# Substitutions in an antibody Fv modelled against an ECF sigma factor

The target was an ECF-subfamily RNA polymerase sigma-70 factor from Actinomycetes.

Target sequence, possibly a single domain (residues unprefixed): MVELNRAVAVSMAQGPAAALRIVDELAAAGALSTSHLLPTVRGELLTRVGRTDEARTELERSVRLCGNERERVVLVSKLAVSDSPSRPWRPS

Starting Fv (heavy chain H: and light chain L:, each numbered sequentially): VH: QVQLVESGGGLIQPGGSLRLSCAASGFTVSEYWMSWVRQAPGKGLEWVSVIISSTKIGYADSVKGRFTISRDNSKNTLYLQMNSLRAEDTAVYYCARGRSGQLILAYWGQGTLVTVSS VL: QSALTQPPSASGSPGQSVTISCTGTSSDVEKYDDVSWYQQHPGKAPKLMIYEDSIRPSGVPDRFSGSKSGNTASLTVSGLQAEDEADYYCSSRPKGKLRLVFGGGTKLTVL

All structures and binding outcomes described here came from computation rather than experiment.

## 1. H:G101Q and L:R56K

The variant combining H:G101Q and L:R56K was a far poorer predicted binder than its parent, the starting design. H:G101 in CDR-H3 had grazed A27 and R42, whereas L:R56 had made no persistent contact. The variant could not be placed reliably on the target. Glutamine may have been too long for the glycine's site, although neither substitution was tested alone.

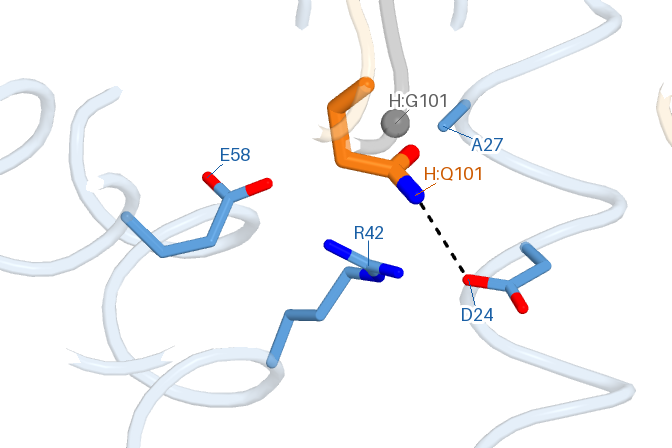
H:G101Q is shown with D24, A27, R42 and E58, with the old residue gray, the new one orange and the target's residues blue. Dashes in these pictures mark polar contacts in a single prediction; the text goes by what most predictions agree on, which may be fewer bonds.

## 2. H:I52W and L:R93M

With H:I52W and L:R93M, computed binding went down sharply. In the parent, H:I52 in CDR-H2 rested against A28, and L:R93 in CDR-L3 hydrogen-bonded to the backbone of A27 and A28. No dependable binding geometry emerged for the variant. Methionine cannot donate arginine's hydrogen bonds, and tryptophan needs more room than isoleucine, so either could have been responsible.

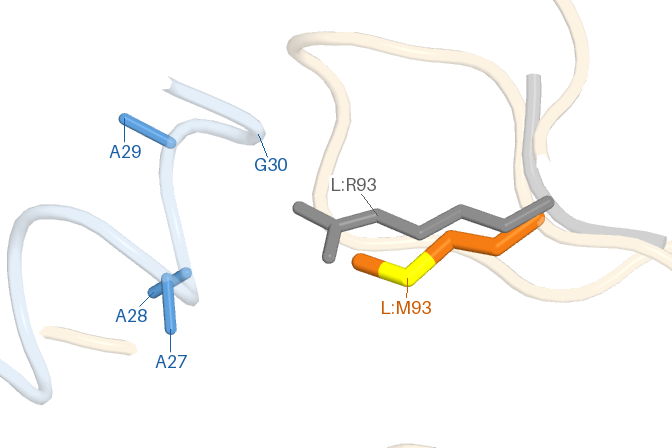
L:R93M is shown with A27, A28, A29 and G30, with the variant superimposed on the parent's pose.

## 3. H:R99L and H:G101P

The CDR-H3 variant carrying H:R99L and H:G101P outperformed the parent in silico and replaced it. Arginine had only brushed T57, but leucine lay against D53, E54 and T57. Proline turned glycine's marginal contact with A27 and R42 into close packing. Both plausibly offered compact nonpolar surfaces to the aliphatic parts of these helical residues.

The Fv also shifted. H:W33 gained a hydrogen bond to D24, while L:D33 and L:D34 formed salt bridges with R61 and R64, respectively. The H:E31 salt bridge to R51, the H:Y32 hydrogen bond to E54 and the H:I52 contact with A28 were lost.

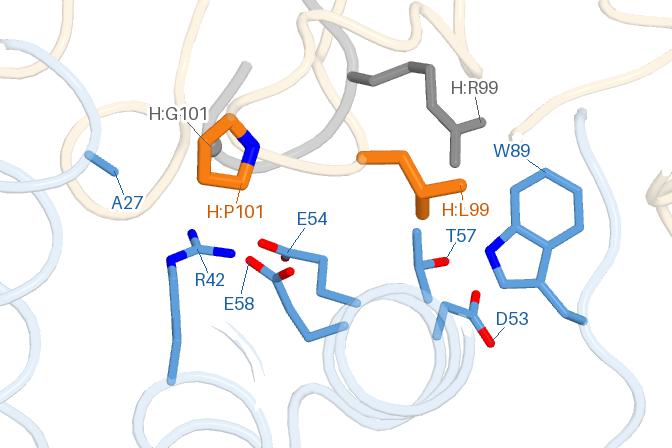
H:R99L and H:G101P are shown with A27, R42, D53, E54, T57, E58 and W89.

## 4. H:I104V

H:I104V was predicted to destabilize the complex severely. The CDR-H3 isoleucine had just reached T57, and valine kept no lasting contact. The Fv moved, restoring the earlier H:E31 salt bridge and H:Y32 hydrogen bond but separating H:W33 from D24. The faint T57 contact hardly explained so large an effect; isoleucine may instead have supported the loop's shape.

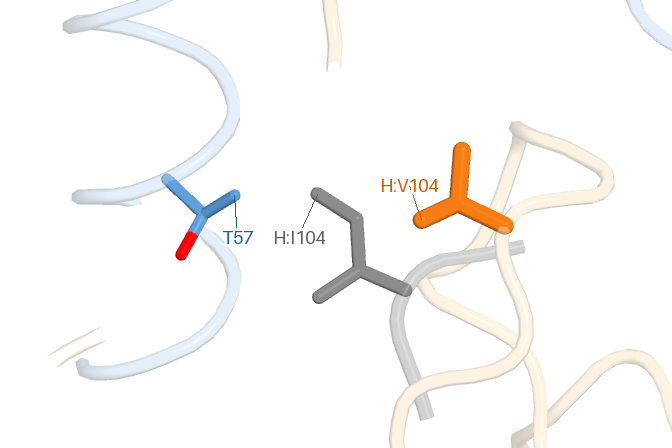
H:I104V is shown beside T57.

## 5. L:Y51K and L:R93Q

The variant with L:Y51K and L:R93Q was predicted to bind much more weakly. The framework residue L:Y51 had lain against T57 and E60 and hydrogen-bonded to E60, while L:R93 had held the backbone of A27 and A28. No trustworthy pose was found. Lysine lacked the aromatic ring, and glutamine may have been too short to replace arginine.

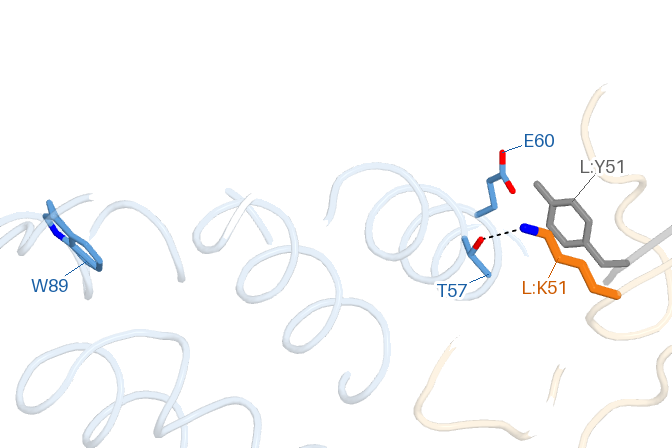
L:Y51K is shown with T57, E60 and W89.

## 6. L:D33E and L:G96F

Computed binding went down steeply with L:D33E and L:G96F. In CDR-L1, the salt bridge to R61 gave way to glancing contacts with G30 and S33, despite the conserved charge. In CDR-L3, phenylalanine pressed against G30, which glycine had only skimmed. The Fv shifted and H:W33 again lost D24, suggesting that the new packing came at the expense of more useful interactions.

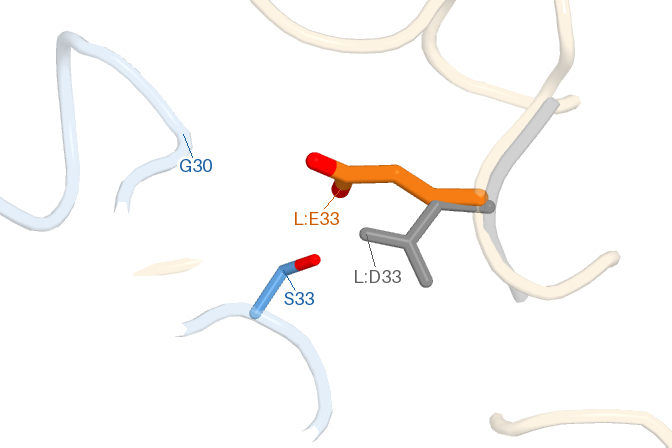
L:D33E is shown with G30 and S33, with the parent superimposed on the variant's pose.

## 7. H:G98I

H:G98I gave a better predicted binder, which became the parent. This CDR-H3 glycine had no consistent target contact, and isoleucine only grazed E54, although H:I52 regained its contact with A28. Direct contacts explained little, and the branched side chain may have helped by restricting a flexible loop.

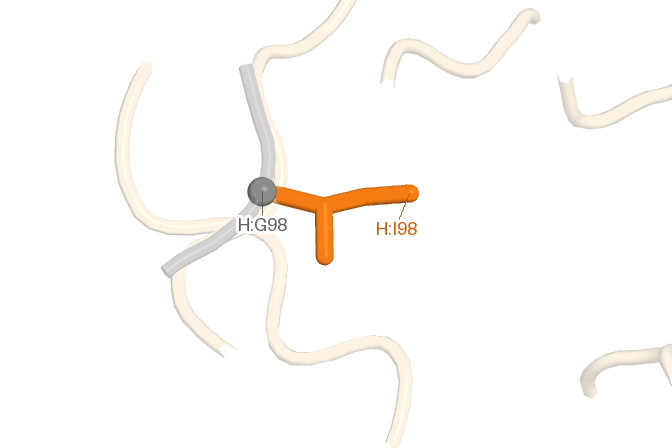
H:G98I is shown with no target residue near enough to be drawn.

## 8. H:W33F

The H:W33F variant greatly underperformed the parent in silico. The CDR-H1 tryptophan had covered D24, A27 and A28 and hydrogen-bonded to D24. Phenylalanine retained only the packing against D24, and a new hydrogen bond from H:T55 to E25 did not compensate. This single substitution suggested that the indole mattered for its breadth, its NH donor or both.

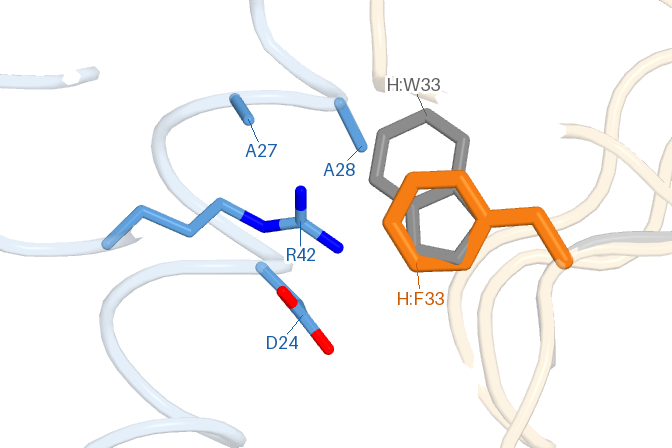
H:W33F is shown with D24, A27, A28 and R42.

## 9. H:Q102P and L:G96R

Together, H:Q102P and L:G96R were predicted to destabilize the complex strongly. Proline kept glutamine's contact with R61, and arginine, like glycine, merely skimmed A29 and G30. H:P101 gained packing against E58, while H:W33 lost A28. These modest changes left the size of the penalty unexplained, though consecutive prolines or the loss of glycine might have strained a loop.

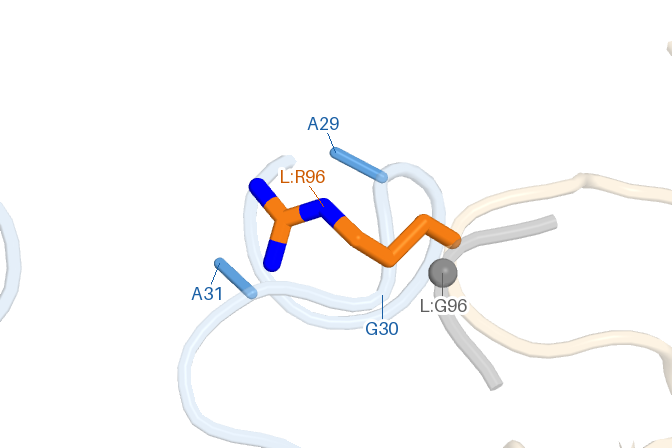
L:G96R is shown with A29, G30 and A31.

## 10. H:W33Y and H:Y107S

H:W33Y with H:Y107S produced a much poorer predicted binder. H:Y33 preserved the hydrogen bond to D24 and lay against D24, A27 and R42, but no longer covered A28. Serine lost the contact that H:Y107 had made with S92. The Fv moved, breaking the L:D33 and L:D34 salt bridges and parting H:L99 from T57, although L:E52 now paired with R61. Keeping a donor for D24 was evidently insufficient in this combination.

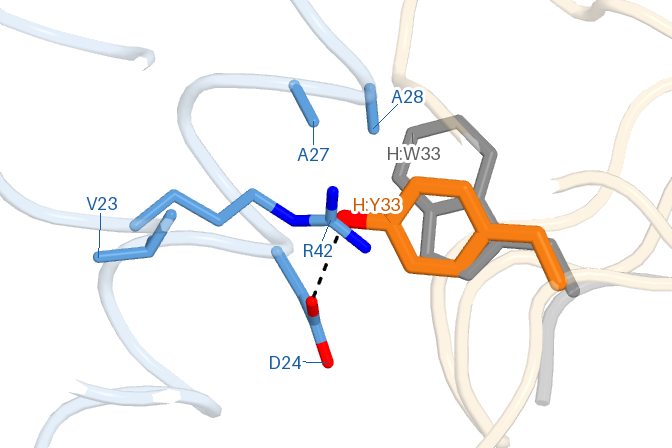
H:W33Y is shown with V23, D24, A27, A28 and R42.

## 11. H:Y32D and H:S100Q

After H:Y32D and H:S100Q, computed binding went down markedly. H:Y32 had rested against E54, and H:S100 had lightly touched R42, T57 and E58. The variant's placement was too uncertain to assign contacts. Aspartate may have been repelled by E54, or glutamine may have crowded the space that serine occupied.

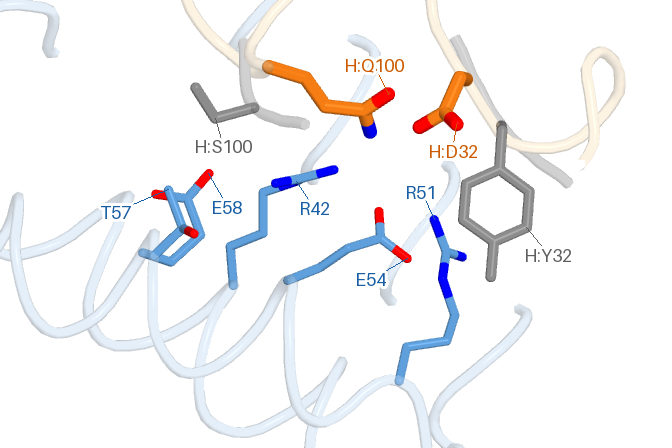
H:Y32D and H:S100Q are shown with R42, R51, E54, T57 and E58.

## 12. L:Y51R

L:Y51R left computed binding essentially unchanged and was not retained. Tyrosine's hydrogen bond to E60 and packing against T57, E60 and W89 were exchanged for a salt bridge to E60. L:E52 switched from packing against R61 to pairing with its charge, and L:I55 lost contact with E60. Electrostatic gains apparently offset the lost packing. This tolerance of a cation hinted, without proving, that L:R93Q had been the costlier substitution in variant 5.

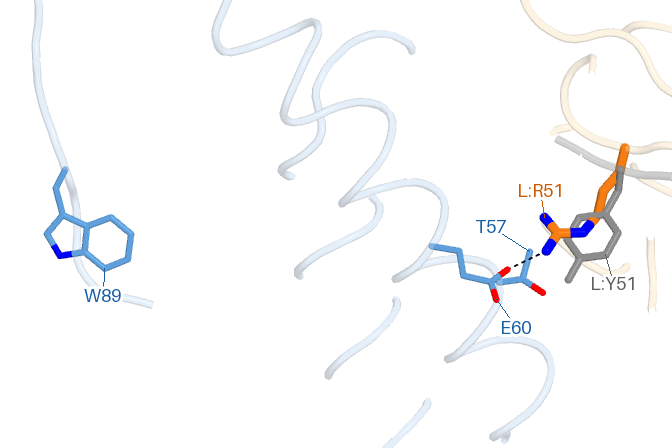
L:Y51R is shown with T57, E60 and W89.

## 13. L:D33T and L:E52D

The variant bearing L:D33T and L:E52D performed about as well as the parent in silico, and the parent was kept. L:D33 had formed a salt bridge with R61, while L:E52 in CDR-L2 had leaned on R61 and paired with R64. Both replacements made only fleeting contact with these arginines. The bridges therefore appeared dispensable, perhaps because water competes well for exposed charges.

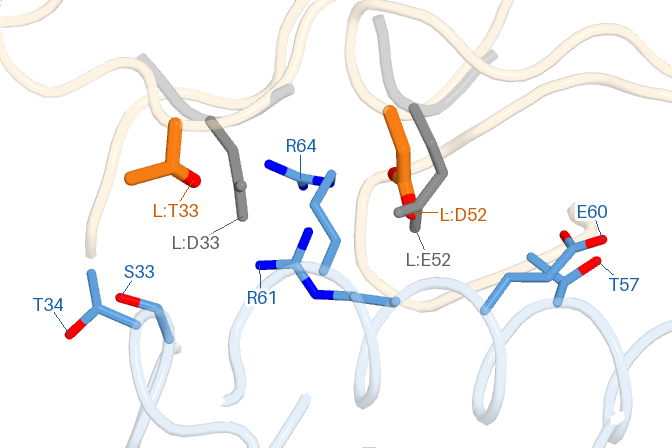
L:D33T and L:E52D are shown with S33, T34, T57, E60, R61 and R64.

## 14. H:P101G and H:Q102E

With H:P101G and H:Q102E, the Fv was predicted to bind far more weakly. Proline had fitted against A27 and R42, and glutamine against R61; the variant had no well-defined pose. Although glutamate could in principle pair with R61, the return to glycine removed a packing surface and probably loosened CDR-H3. The two effects could not be separated.

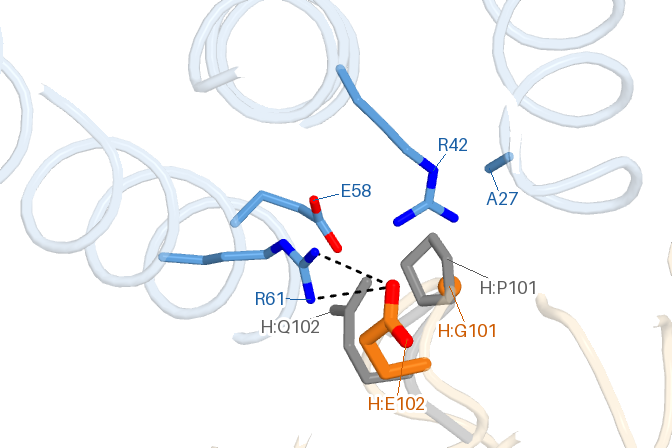
H:P101G and H:Q102E are shown with A27, R42, E58 and R61.

## 15. H:W33R and L:P57L

The combination of H:W33R and L:P57L underperformed in silico by a wide margin. H:W33 had engaged D24, A27 and A28, while L:P57 in CDR-L2 had met W89 and P91 near the end of the target sequence. The complex could not be modelled with confidence. Arginine might complement D24 but would probably cover the alanines poorly, and leucine may also have disturbed CDR-L2.

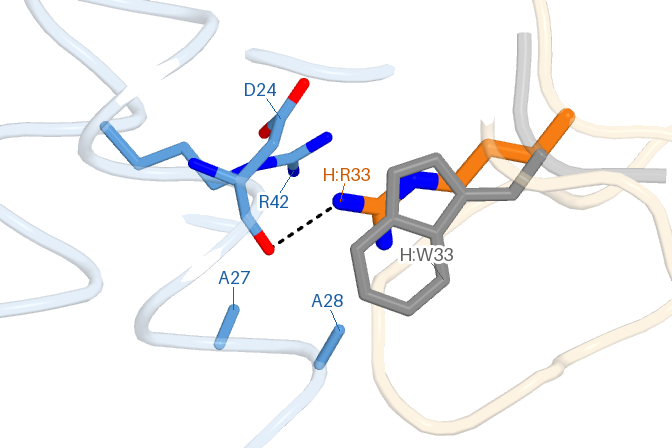
H:W33R is shown with D24, A27, A28 and R42.

## 16. H:E31D and H:K56T

H:E31D and H:K56T were predicted to stabilize the complex and were both retained. Aspartate in CDR-H1 preserved the backbone hydrogen bond to R51. In CDR-H2, lysine had lain across E25 and A28, whereas threonine stayed against E25 and added a hydrogen bond to it. H:I52 lost its contact with A28. The new bond was a plausible source of the gain, but neither substitution was isolated.

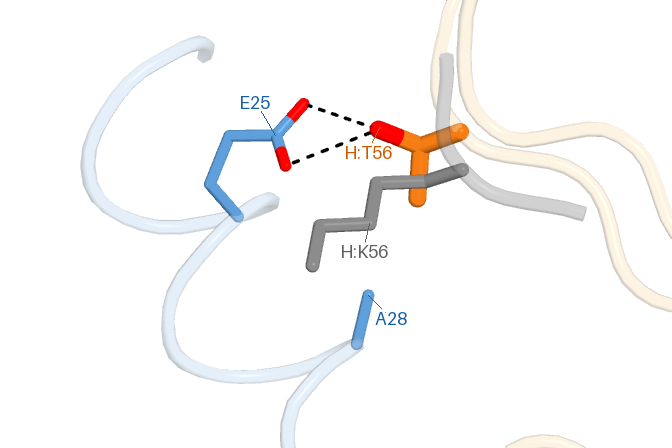
H:K56T is shown with E25 and A28.

## The final design and the target's preferences

Variant 16 was the best design overall and a far better predicted binder than the starting Fv. It carried H:E31D, H:K56T, H:G98I, H:R99L and H:G101P, with the light chain unchanged.

Final sequence: VH: QVQLVESGGGLIQPGGSLRLSCAASGFTVSDYWMSWVRQAPGKGLEWVSVIISSTTIGYADSVKGRFTISRDNSKNTLYLQMNSLRAEDTAVYYCARILSPQLILAYWGQGTLVTVSS VL: QSALTQPPSASGSPGQSVTISCTGTSSDVEKYDDVSWYQQHPGKAPKLMIYEDSIRPSGVPDRFSGSKSGNTASLTVSGLQAEDEADYYCSSRPKGKLRLVFGGGTKLTVL

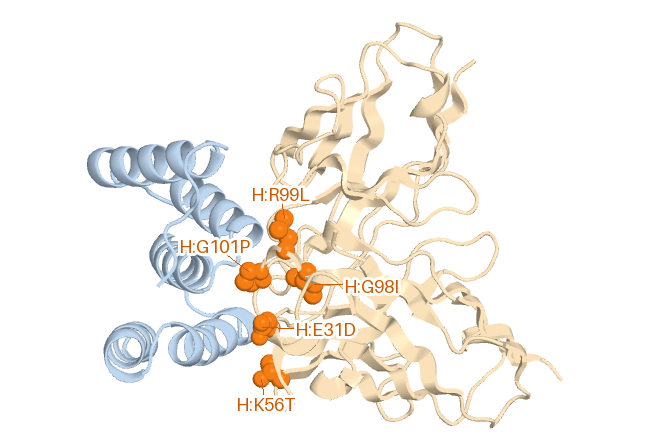
The final complex is shown with the target pale blue, the binder pale orange and the side chains that differ from the start as orange spheres.

The predictions favored tryptophan at H:33, spanning D24, A27 and A28 while donating a hydrogen bond, and arginine at L:93 for the adjacent backbone, although the latter was replaced only in pairs. In CDR-H3, they favored nonpolar residues: H:L99 against D53, E54 and T57, H:P101 against A27 and R42, and isoleucines at H:98 and H:104, probably as structural support. The preferred design also set a short hydroxyl side chain, H:T56, against E25 and an aromatic one, H:Y32, against R51 and E54.

Requirements near E60, R61 and R64 were looser. Acidic light-chain residues complemented the arginines, but some salt bridges were expendable, and L:51 accepted tyrosine or arginine. The predictions argued against replacing H:W33 or shortening H:I104 and, less certainly because the substitutions were paired, against bulk at L:96, glutamine at H:100 or H:101, and an acid at H:32 facing E54.